A minibinder against a LysR family transcriptional regulator

An aspartate stands near the end of a helix in the target, a LysR family transcriptional regulator from Pseudomonadota, placing a negative charge beside a strip of leucine and isoleucine side chains.

Target sequence: MNMNSEQLELILEVIDRGNFSAAARALNRVPSAVSMAIANLEAELNLKLFKRSKNDLEPTEIALSIEPHAR

Starting binder sequence: MSESESAGGYTLEEVVRRAEEHARLIARARRRILERARNGSEEERRRARERLEMISALAVIALDYLIEKLRESQ

Computed backbone of the complex, before any changes:
Amino acid sequence: MNMNSEQLELILEVIDRGNFSAAARALNRVPSAVSMAIANLEAELNLKLFKRSKNDLEPTEIALSIEPHAR
Amino acid sequence: MSESESAGGYTLEEVVRRAEEHARLIARARRRILERARNGSEEERRRARERLEMISALAVIALDYLIEKLRESQ
Repeated sequence: MNMNSEQLELILEVIDRGNFSAAARALNRVPSAVSMAIANLEAELNLKLFKRSKNDLEPTEIALSIEPHAR
Repeated sequence: MSESESAGGYTLEEVVRRAEEHARLIARARRRILERARNGSEEERRRARERLEMISALAVIALDYLIEKLRESQ
């Protein structure tokens, strides 16, 4: 999987909605597909895009833990 | 797929095309966030600022990816 427009749109929707389920509904996808696509992209880029809290994805805790790394 | 990119990288034309599509998606997302925050509470504006920062970081990541693909094609 690569960084294409579909993947970028998916991430942008999660950021805007703060919630994987809401983003999935907006994009006509199942939530597990959204979560998996993001996890795969994070692994490919060696970055963390989202922060989880209490073993649940917090809708209001959008992580700013994307380290700039100056890459 | 006959329209798929070459396996090793992207041409400059392909990079430009993808960068333009990324820019359109990012601008749309930023506009939605700004519209919701225009008359928002202090908390809503703070959340909007956080989201905009995440989008800016994502934009850099997306551009770095395209640059790497261009370098692979020479």

All structures and binding effects described here are computed, and none is measured. The 74-residue binder lays two helices against the target. Its hydrophobic residues cover the target's Leu8, Leu12 and Ile15, while its arginines meet that aspartate, Asp16, and nearby glutamates. Each mutant carries one replacement in the binder and is compared with the running best, initially the starting design.

With I61P, affinity for the target will probably decrease. Ile61, in the binder's second helix, rests against the target's Leu47 and Ile66, but the proline mutant cannot be placed reliably. Proline lacks the backbone amide hydrogen that a helix uses, so it may distort this one.

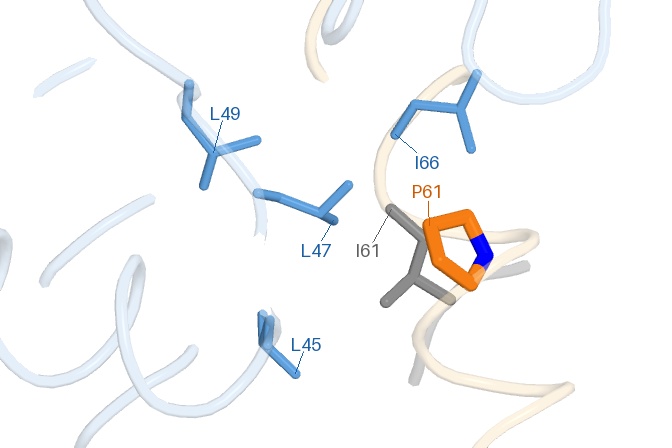
I61P near target Leu45, Leu47 and Ile66, with the old side chain gray, the new one orange and target residues blue. Here and below, any dashes link polar atoms that lie close in one sampled model; the discussion ignores those that don't recur across predictions.

In the calculations, E53R is predicted to leave binding unchanged. Neither glutamate nor arginine at this second-helix position keeps hold of the target, which may be why reversing the charge is tolerated. The binder's Met54 loses contact with target Ile62. Neutral replacements, like harmful ones, are not carried forward.

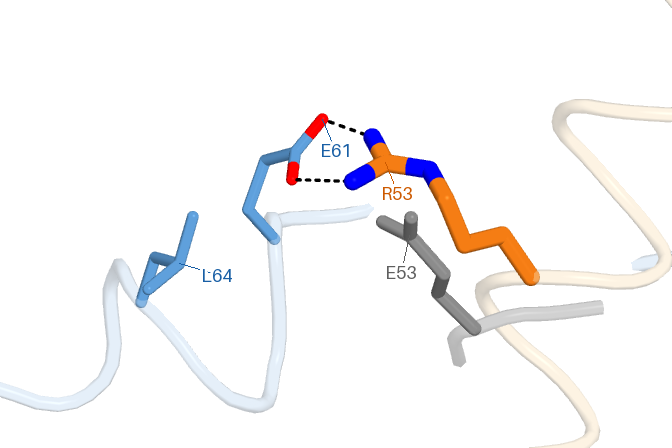
E53R with target Glu61 and Leu64.

E50W is expected to leave affinity intact. Glu50, on the second binder helix, has no steady partner, whereas tryptophan lies against the target's Glu58 and Pro59. Binder His22 gains a hydrogen bond to the backbone of target Met3, and binder Met54 leaves target Ile62. Added contacts need not make a better design.

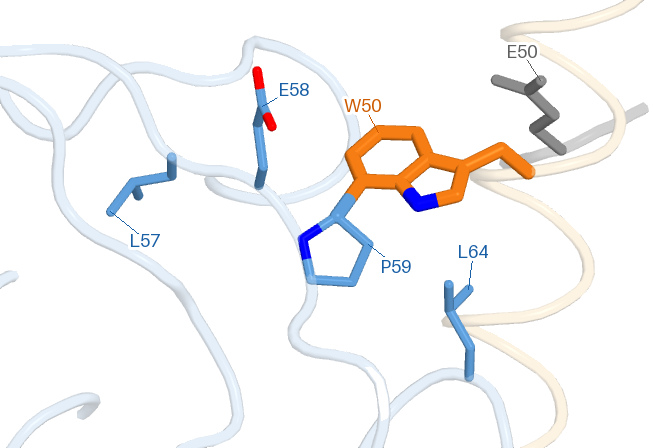
E50W with target Glu58 and Pro59.

With H22D, affinity will probably stay put. His22, in the binder's first helix, touches target Leu8; aspartate keeps that contact and hydrogen-bonds to target Ser5. Meanwhile binder Glu21 stops packing against that serine and binder Tyr65 reaches target Met1, so the gains and losses may cancel.

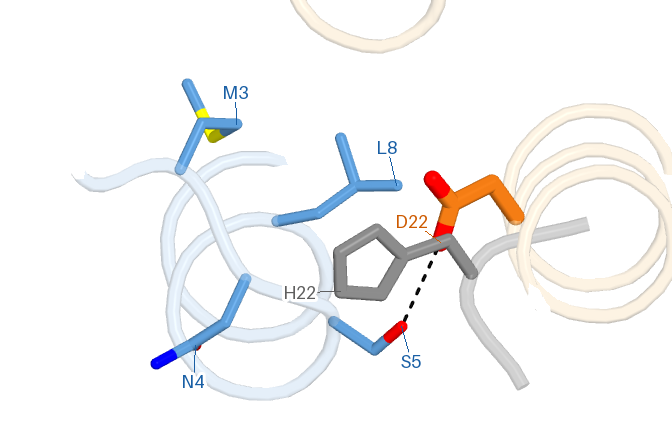
H22D with target Ser5 and Leu8.

R36A is predicted to weaken binding. From the first binder helix, Arg36 forms a salt bridge with target Asp16 and a hydrogen bond to its backbone. An alanine side chain can do neither, and the mutant has no dependable position on the target, suggesting that the arginine helps anchor this end of the interface.

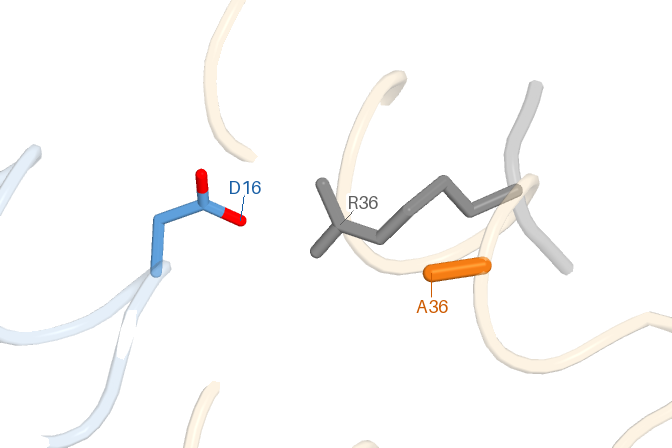
R36A with target Asp16.

I26R is expected to lower affinity. Ile26, on the first binder helix, sits against target Leu8, and with arginine the arrangement of the complex becomes uncertain. A likely reason is the cost of bringing a long, charged side chain into nonpolar surroundings.

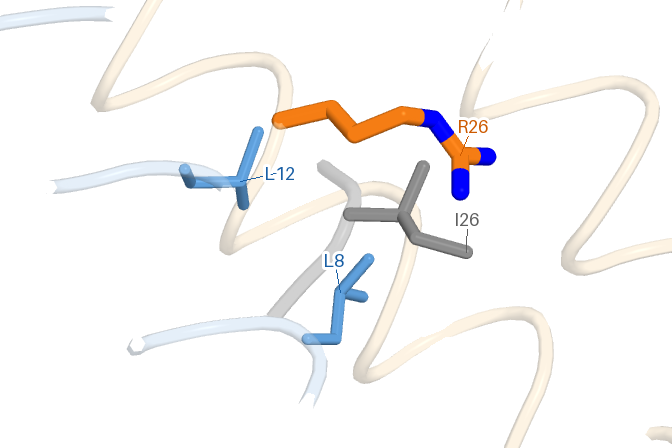
I26R with target Leu8 and Leu12.

With H22Y, affinity will probably increase. Where histidine touches only target Leu8, tyrosine also lies against the target's Asn4 and Ser5 and hydrogen-bonds to its Met3 backbone. Binder Arg18 gains a hydrogen bond to that same backbone. The larger ring, with its polar tip, seems to suit the place where the target's N-terminal loop enters the helix. This mutant becomes the running best.

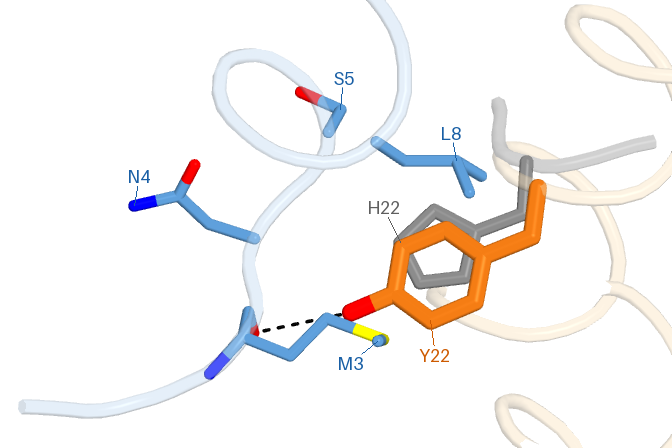
H22Y with target Met3, Asn4, Ser5 and Leu8.

The calculations predict weaker binding for L25E. Leu25, in the first binder helix, covers the target's Ser5 and Leu8, while the glutamate mutant finds no convincing fit. The replacement probably sacrifices hydrophobic packing and brings a negative charge close to target Glu9.

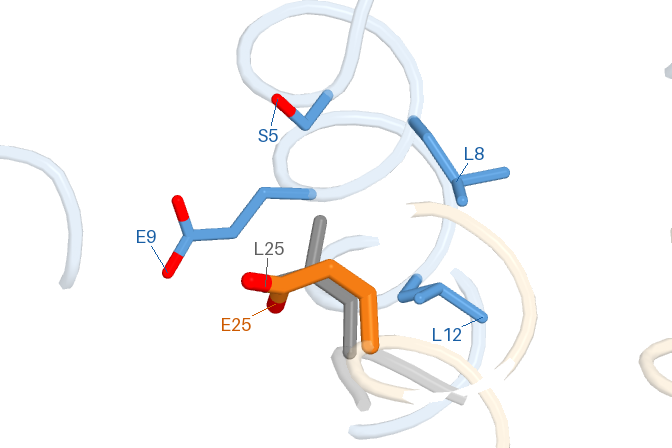
L25E with target Ser5, Leu8 and Glu9.

A57T is expected to preserve affinity. Ala57, on the second binder helix, only grazes target Ile66, and the larger threonine makes fuller contact. However, binder Arg18 loses its hydrogen bond to target Met3, perhaps offsetting the gain.

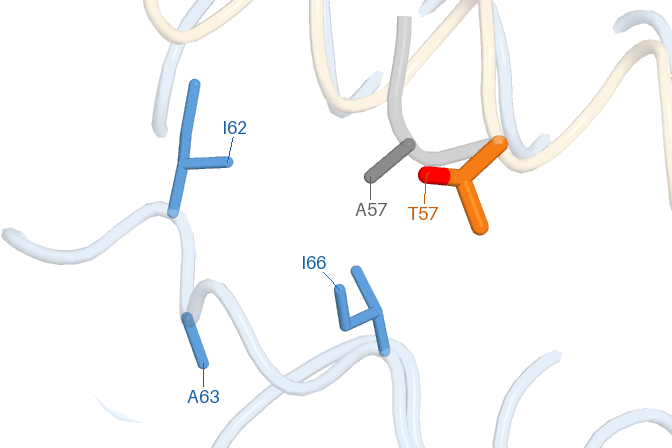
A57T with target Ile62, Ala63 and Ile66.

With R32D, affinity will probably fall. Arg32, on the first binder helix, forms salt bridges with the target's Glu13 and Asp16, despite the nearby positive charge of target Arg17. Aspartate makes no lasting contact and is presumably repelled by those acids. Elsewhere, the binder's Tyr22, Arg28 and Ile61 lose their respective contacts with the target's Ser5, Glu9 and Ile66.

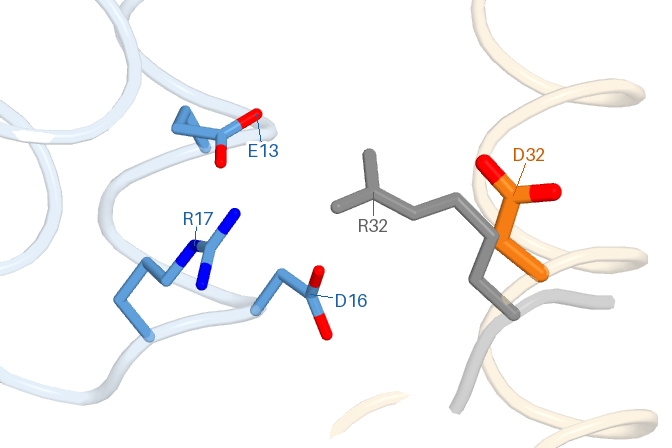
R32D with target Glu13, Asp16 and Arg17.

R28V is predicted to leave binding unchanged. Arg28, also on the first binder helix, pairs with target Glu9, whereas valine has no stable partner. This salt bridge appears dispensable, possibly because water competes well for both charges.

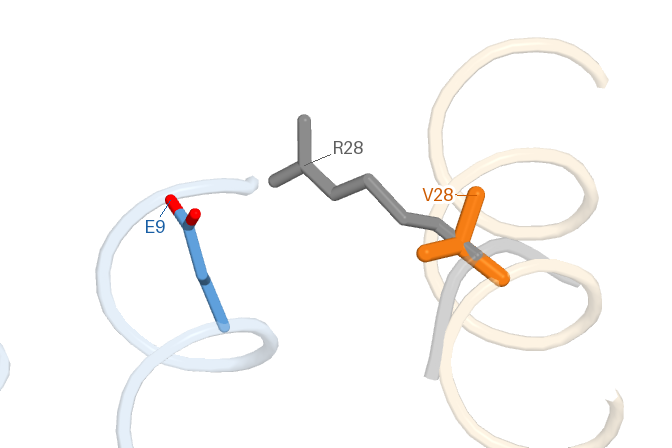
R28V with target Glu9.

L58Y is expected to lower affinity. Leu58 reaches from the second binder helix to the target's Leu8, Ile11 and Leu12, in the middle of the hydrophobic patch. With tyrosine, no trustworthy complex emerges. The space may be too tight for the ring or too nonpolar for its hydroxyl.

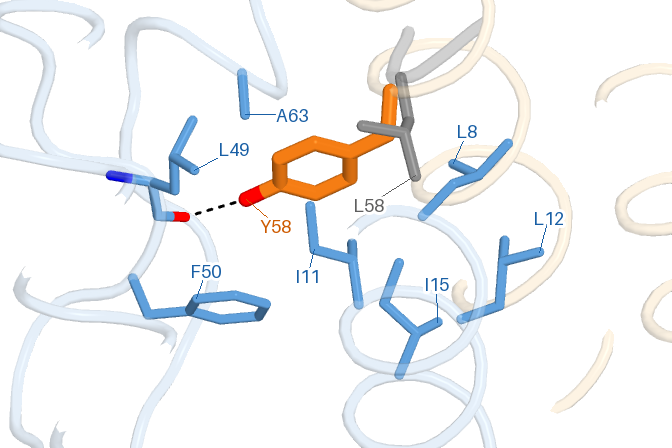
L58Y with target Leu8, Ile11 and Leu12.

With M54Y, affinity will probably hold steady. Met54, on the second binder helix, touches the target's Ile15 and Ile62. Tyrosine keeps the former, trades the latter for target Leu64 and hydrogen-bonds to the backbone of target Leu49. Binder Ala62 gains contact with target Met3, while binder Arg51 stops packing against target Asp16. This region seems able to accommodate either large side chain.

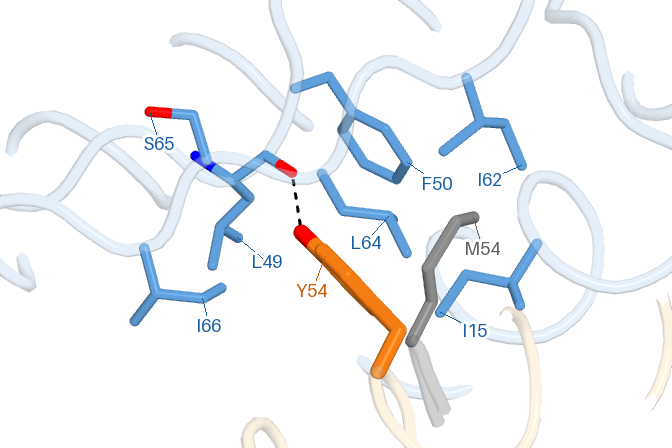
M54Y with target Ile15, Leu49 and Leu64.

In the calculations, I61A is predicted to strengthen binding. Isoleucine meets the target's Leu47 and Ile66, while alanine meets its Leu45 and Leu47. The binder's Met54 and Ala62 gain contacts with target Phe50 and Met3 respectively, although binder Glu21 loses a hydrogen bond to target Ser5. A smaller side chain may let the helix settle closer, and alanine, unlike proline, favors helical structure. I61A joins H22Y in the running best.

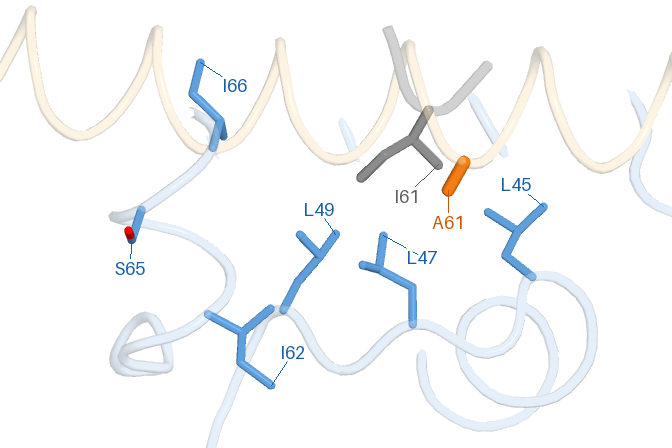
I61A with target Leu45, Leu47 and Ile66.

I26L is expected to leave affinity intact. In the running best, binder Ile26 rests on target Leu12, and leucine does the same, while binder Glu21 regains its hold on target Ser5. The two side chains match in size and hydrophobic character, which probably makes them interchangeable here.

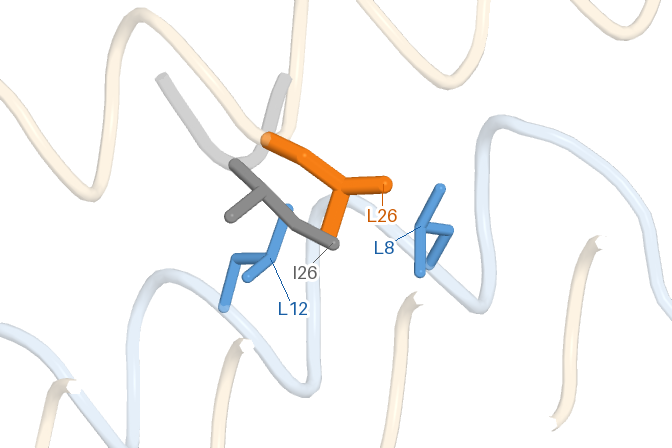
I26L with target Leu8 and Leu12.

With A62H, affinity is predicted to drop sharply. Ala62, on the second binder helix, lies against target Met3, and the histidine mutant has no well-defined binding arrangement. Its rigid, polar ring may fit poorly between the target's nonpolar Met3 and Leu45.

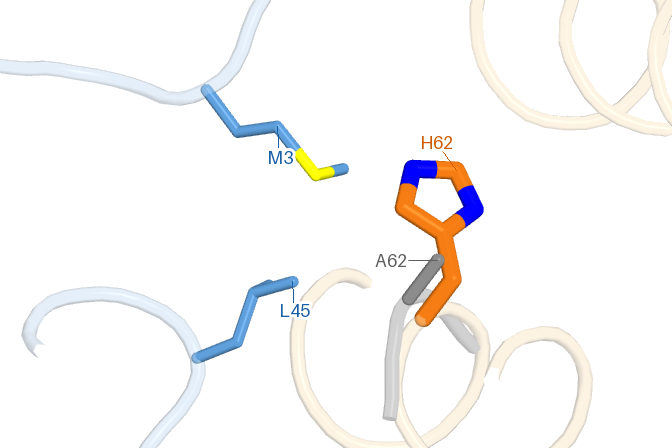
A62H laid onto the earlier design's pose, with target Met3 and Leu45.

L25D is predicted to weaken binding. Binder Leu25 now spans the target's Ser5, Leu8 and Glu9, but aspartate offers only a hydrogen bond to the serine. Binder Ile26 picks up target Leu8, and binder Ala62 loses target Met3. Both acids fare poorly at this position, suggesting that it needs nonpolar surface.

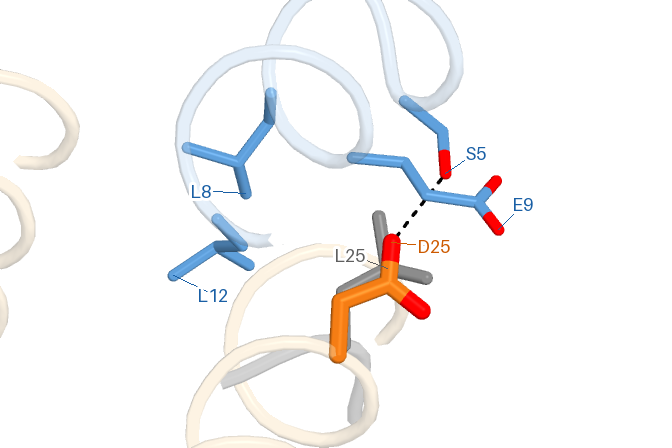
L25D with target Ser5, Leu8 and Glu9.

I26A is expected to lower affinity. Alanine scarcely reaches target Leu12, which isoleucine contacts well. New contacts from binder Glu21 to target Ser5 and from binder Ala57 to target Ala63 apparently do not compensate. Together with the arginine and leucine mutants, this suggests that binder position 26 needs hydrophobic bulk.

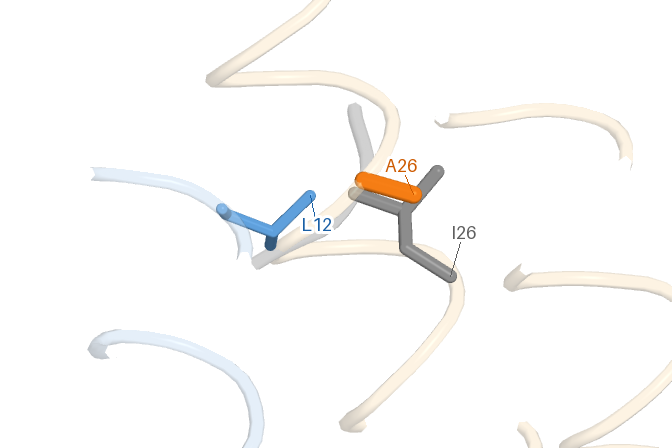
I26A with target Leu12.

With A62I, affinity will probably increase. Alanine touches only the target's Met3, whereas isoleucine also reaches its Leu8 and Leu45. Binder Glu21 again packs against and hydrogen-bonds to target Ser5, though binder Leu58 loses target Ile11. The contrast with histidine suggests that there is room here for a larger side chain if it is aliphatic. The replacement is kept.

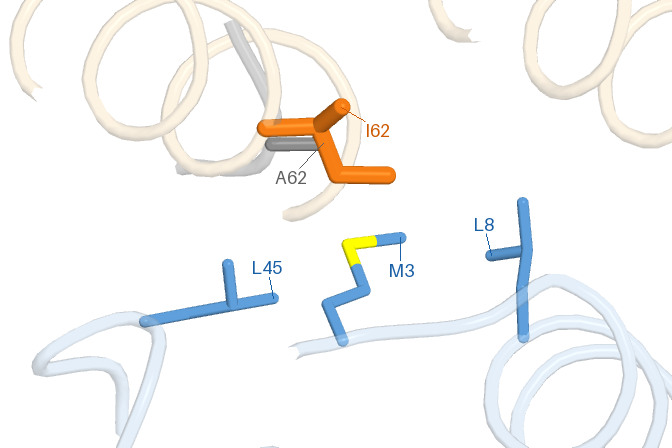
A62I with target Met3, Leu8 and Leu45.

The best design overall combines H22Y, I61A and A62I, and is predicted to bind far better than the starting design.

Final binder sequence: MSESESAGGYTLEEVVRRAEEYARLIARARRRILERARNGSEEERRRARERLEMISALAVAILDYLIEKLRESQ

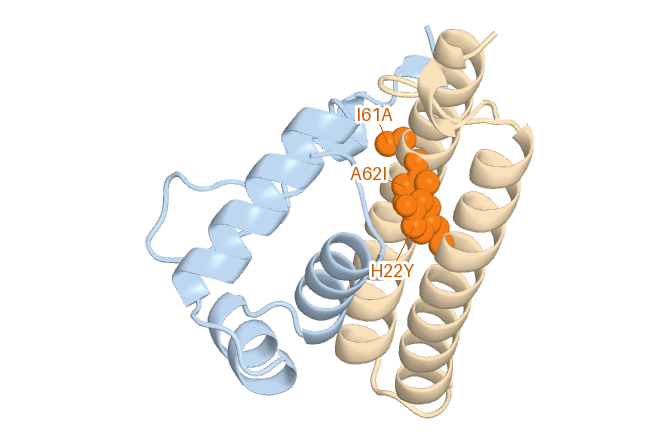
The final complex, with the target pale blue, the binder pale orange and the side chains that differ from the start as orange spheres.

The predictions favor a binder that covers the target's Leu8, Leu12 and Ile15 with nonpolar side chains, supplied here by the binder's Leu25, Ala29, Met54, Ile55 and Leu58. Binder position 26 does best with isoleucine or leucine, although it has no steady target contact in the final model. Near the target's Met3, Leu45 and Leu47, the favored binder residues are tyrosine at 22, for packing and a backbone hydrogen bond, a small alanine at 61 and a larger aliphatic isoleucine at 62.

Around the target's Glu13 and Asp16, the predictions favor positive charge. The binder's Arg32 and Arg36 supply salt bridges, and its Arg51, never replaced, hydrogen-bonds to the target backbone. Binder positions 28, 50, 53, 54 and 57 each tolerate the replacement tried, without benefit. The binder choices to avoid are acids at 25 or 32, arginine or alanine at 26, alanine at 36, tyrosine at 58, proline at 61 and, above all, histidine at 62.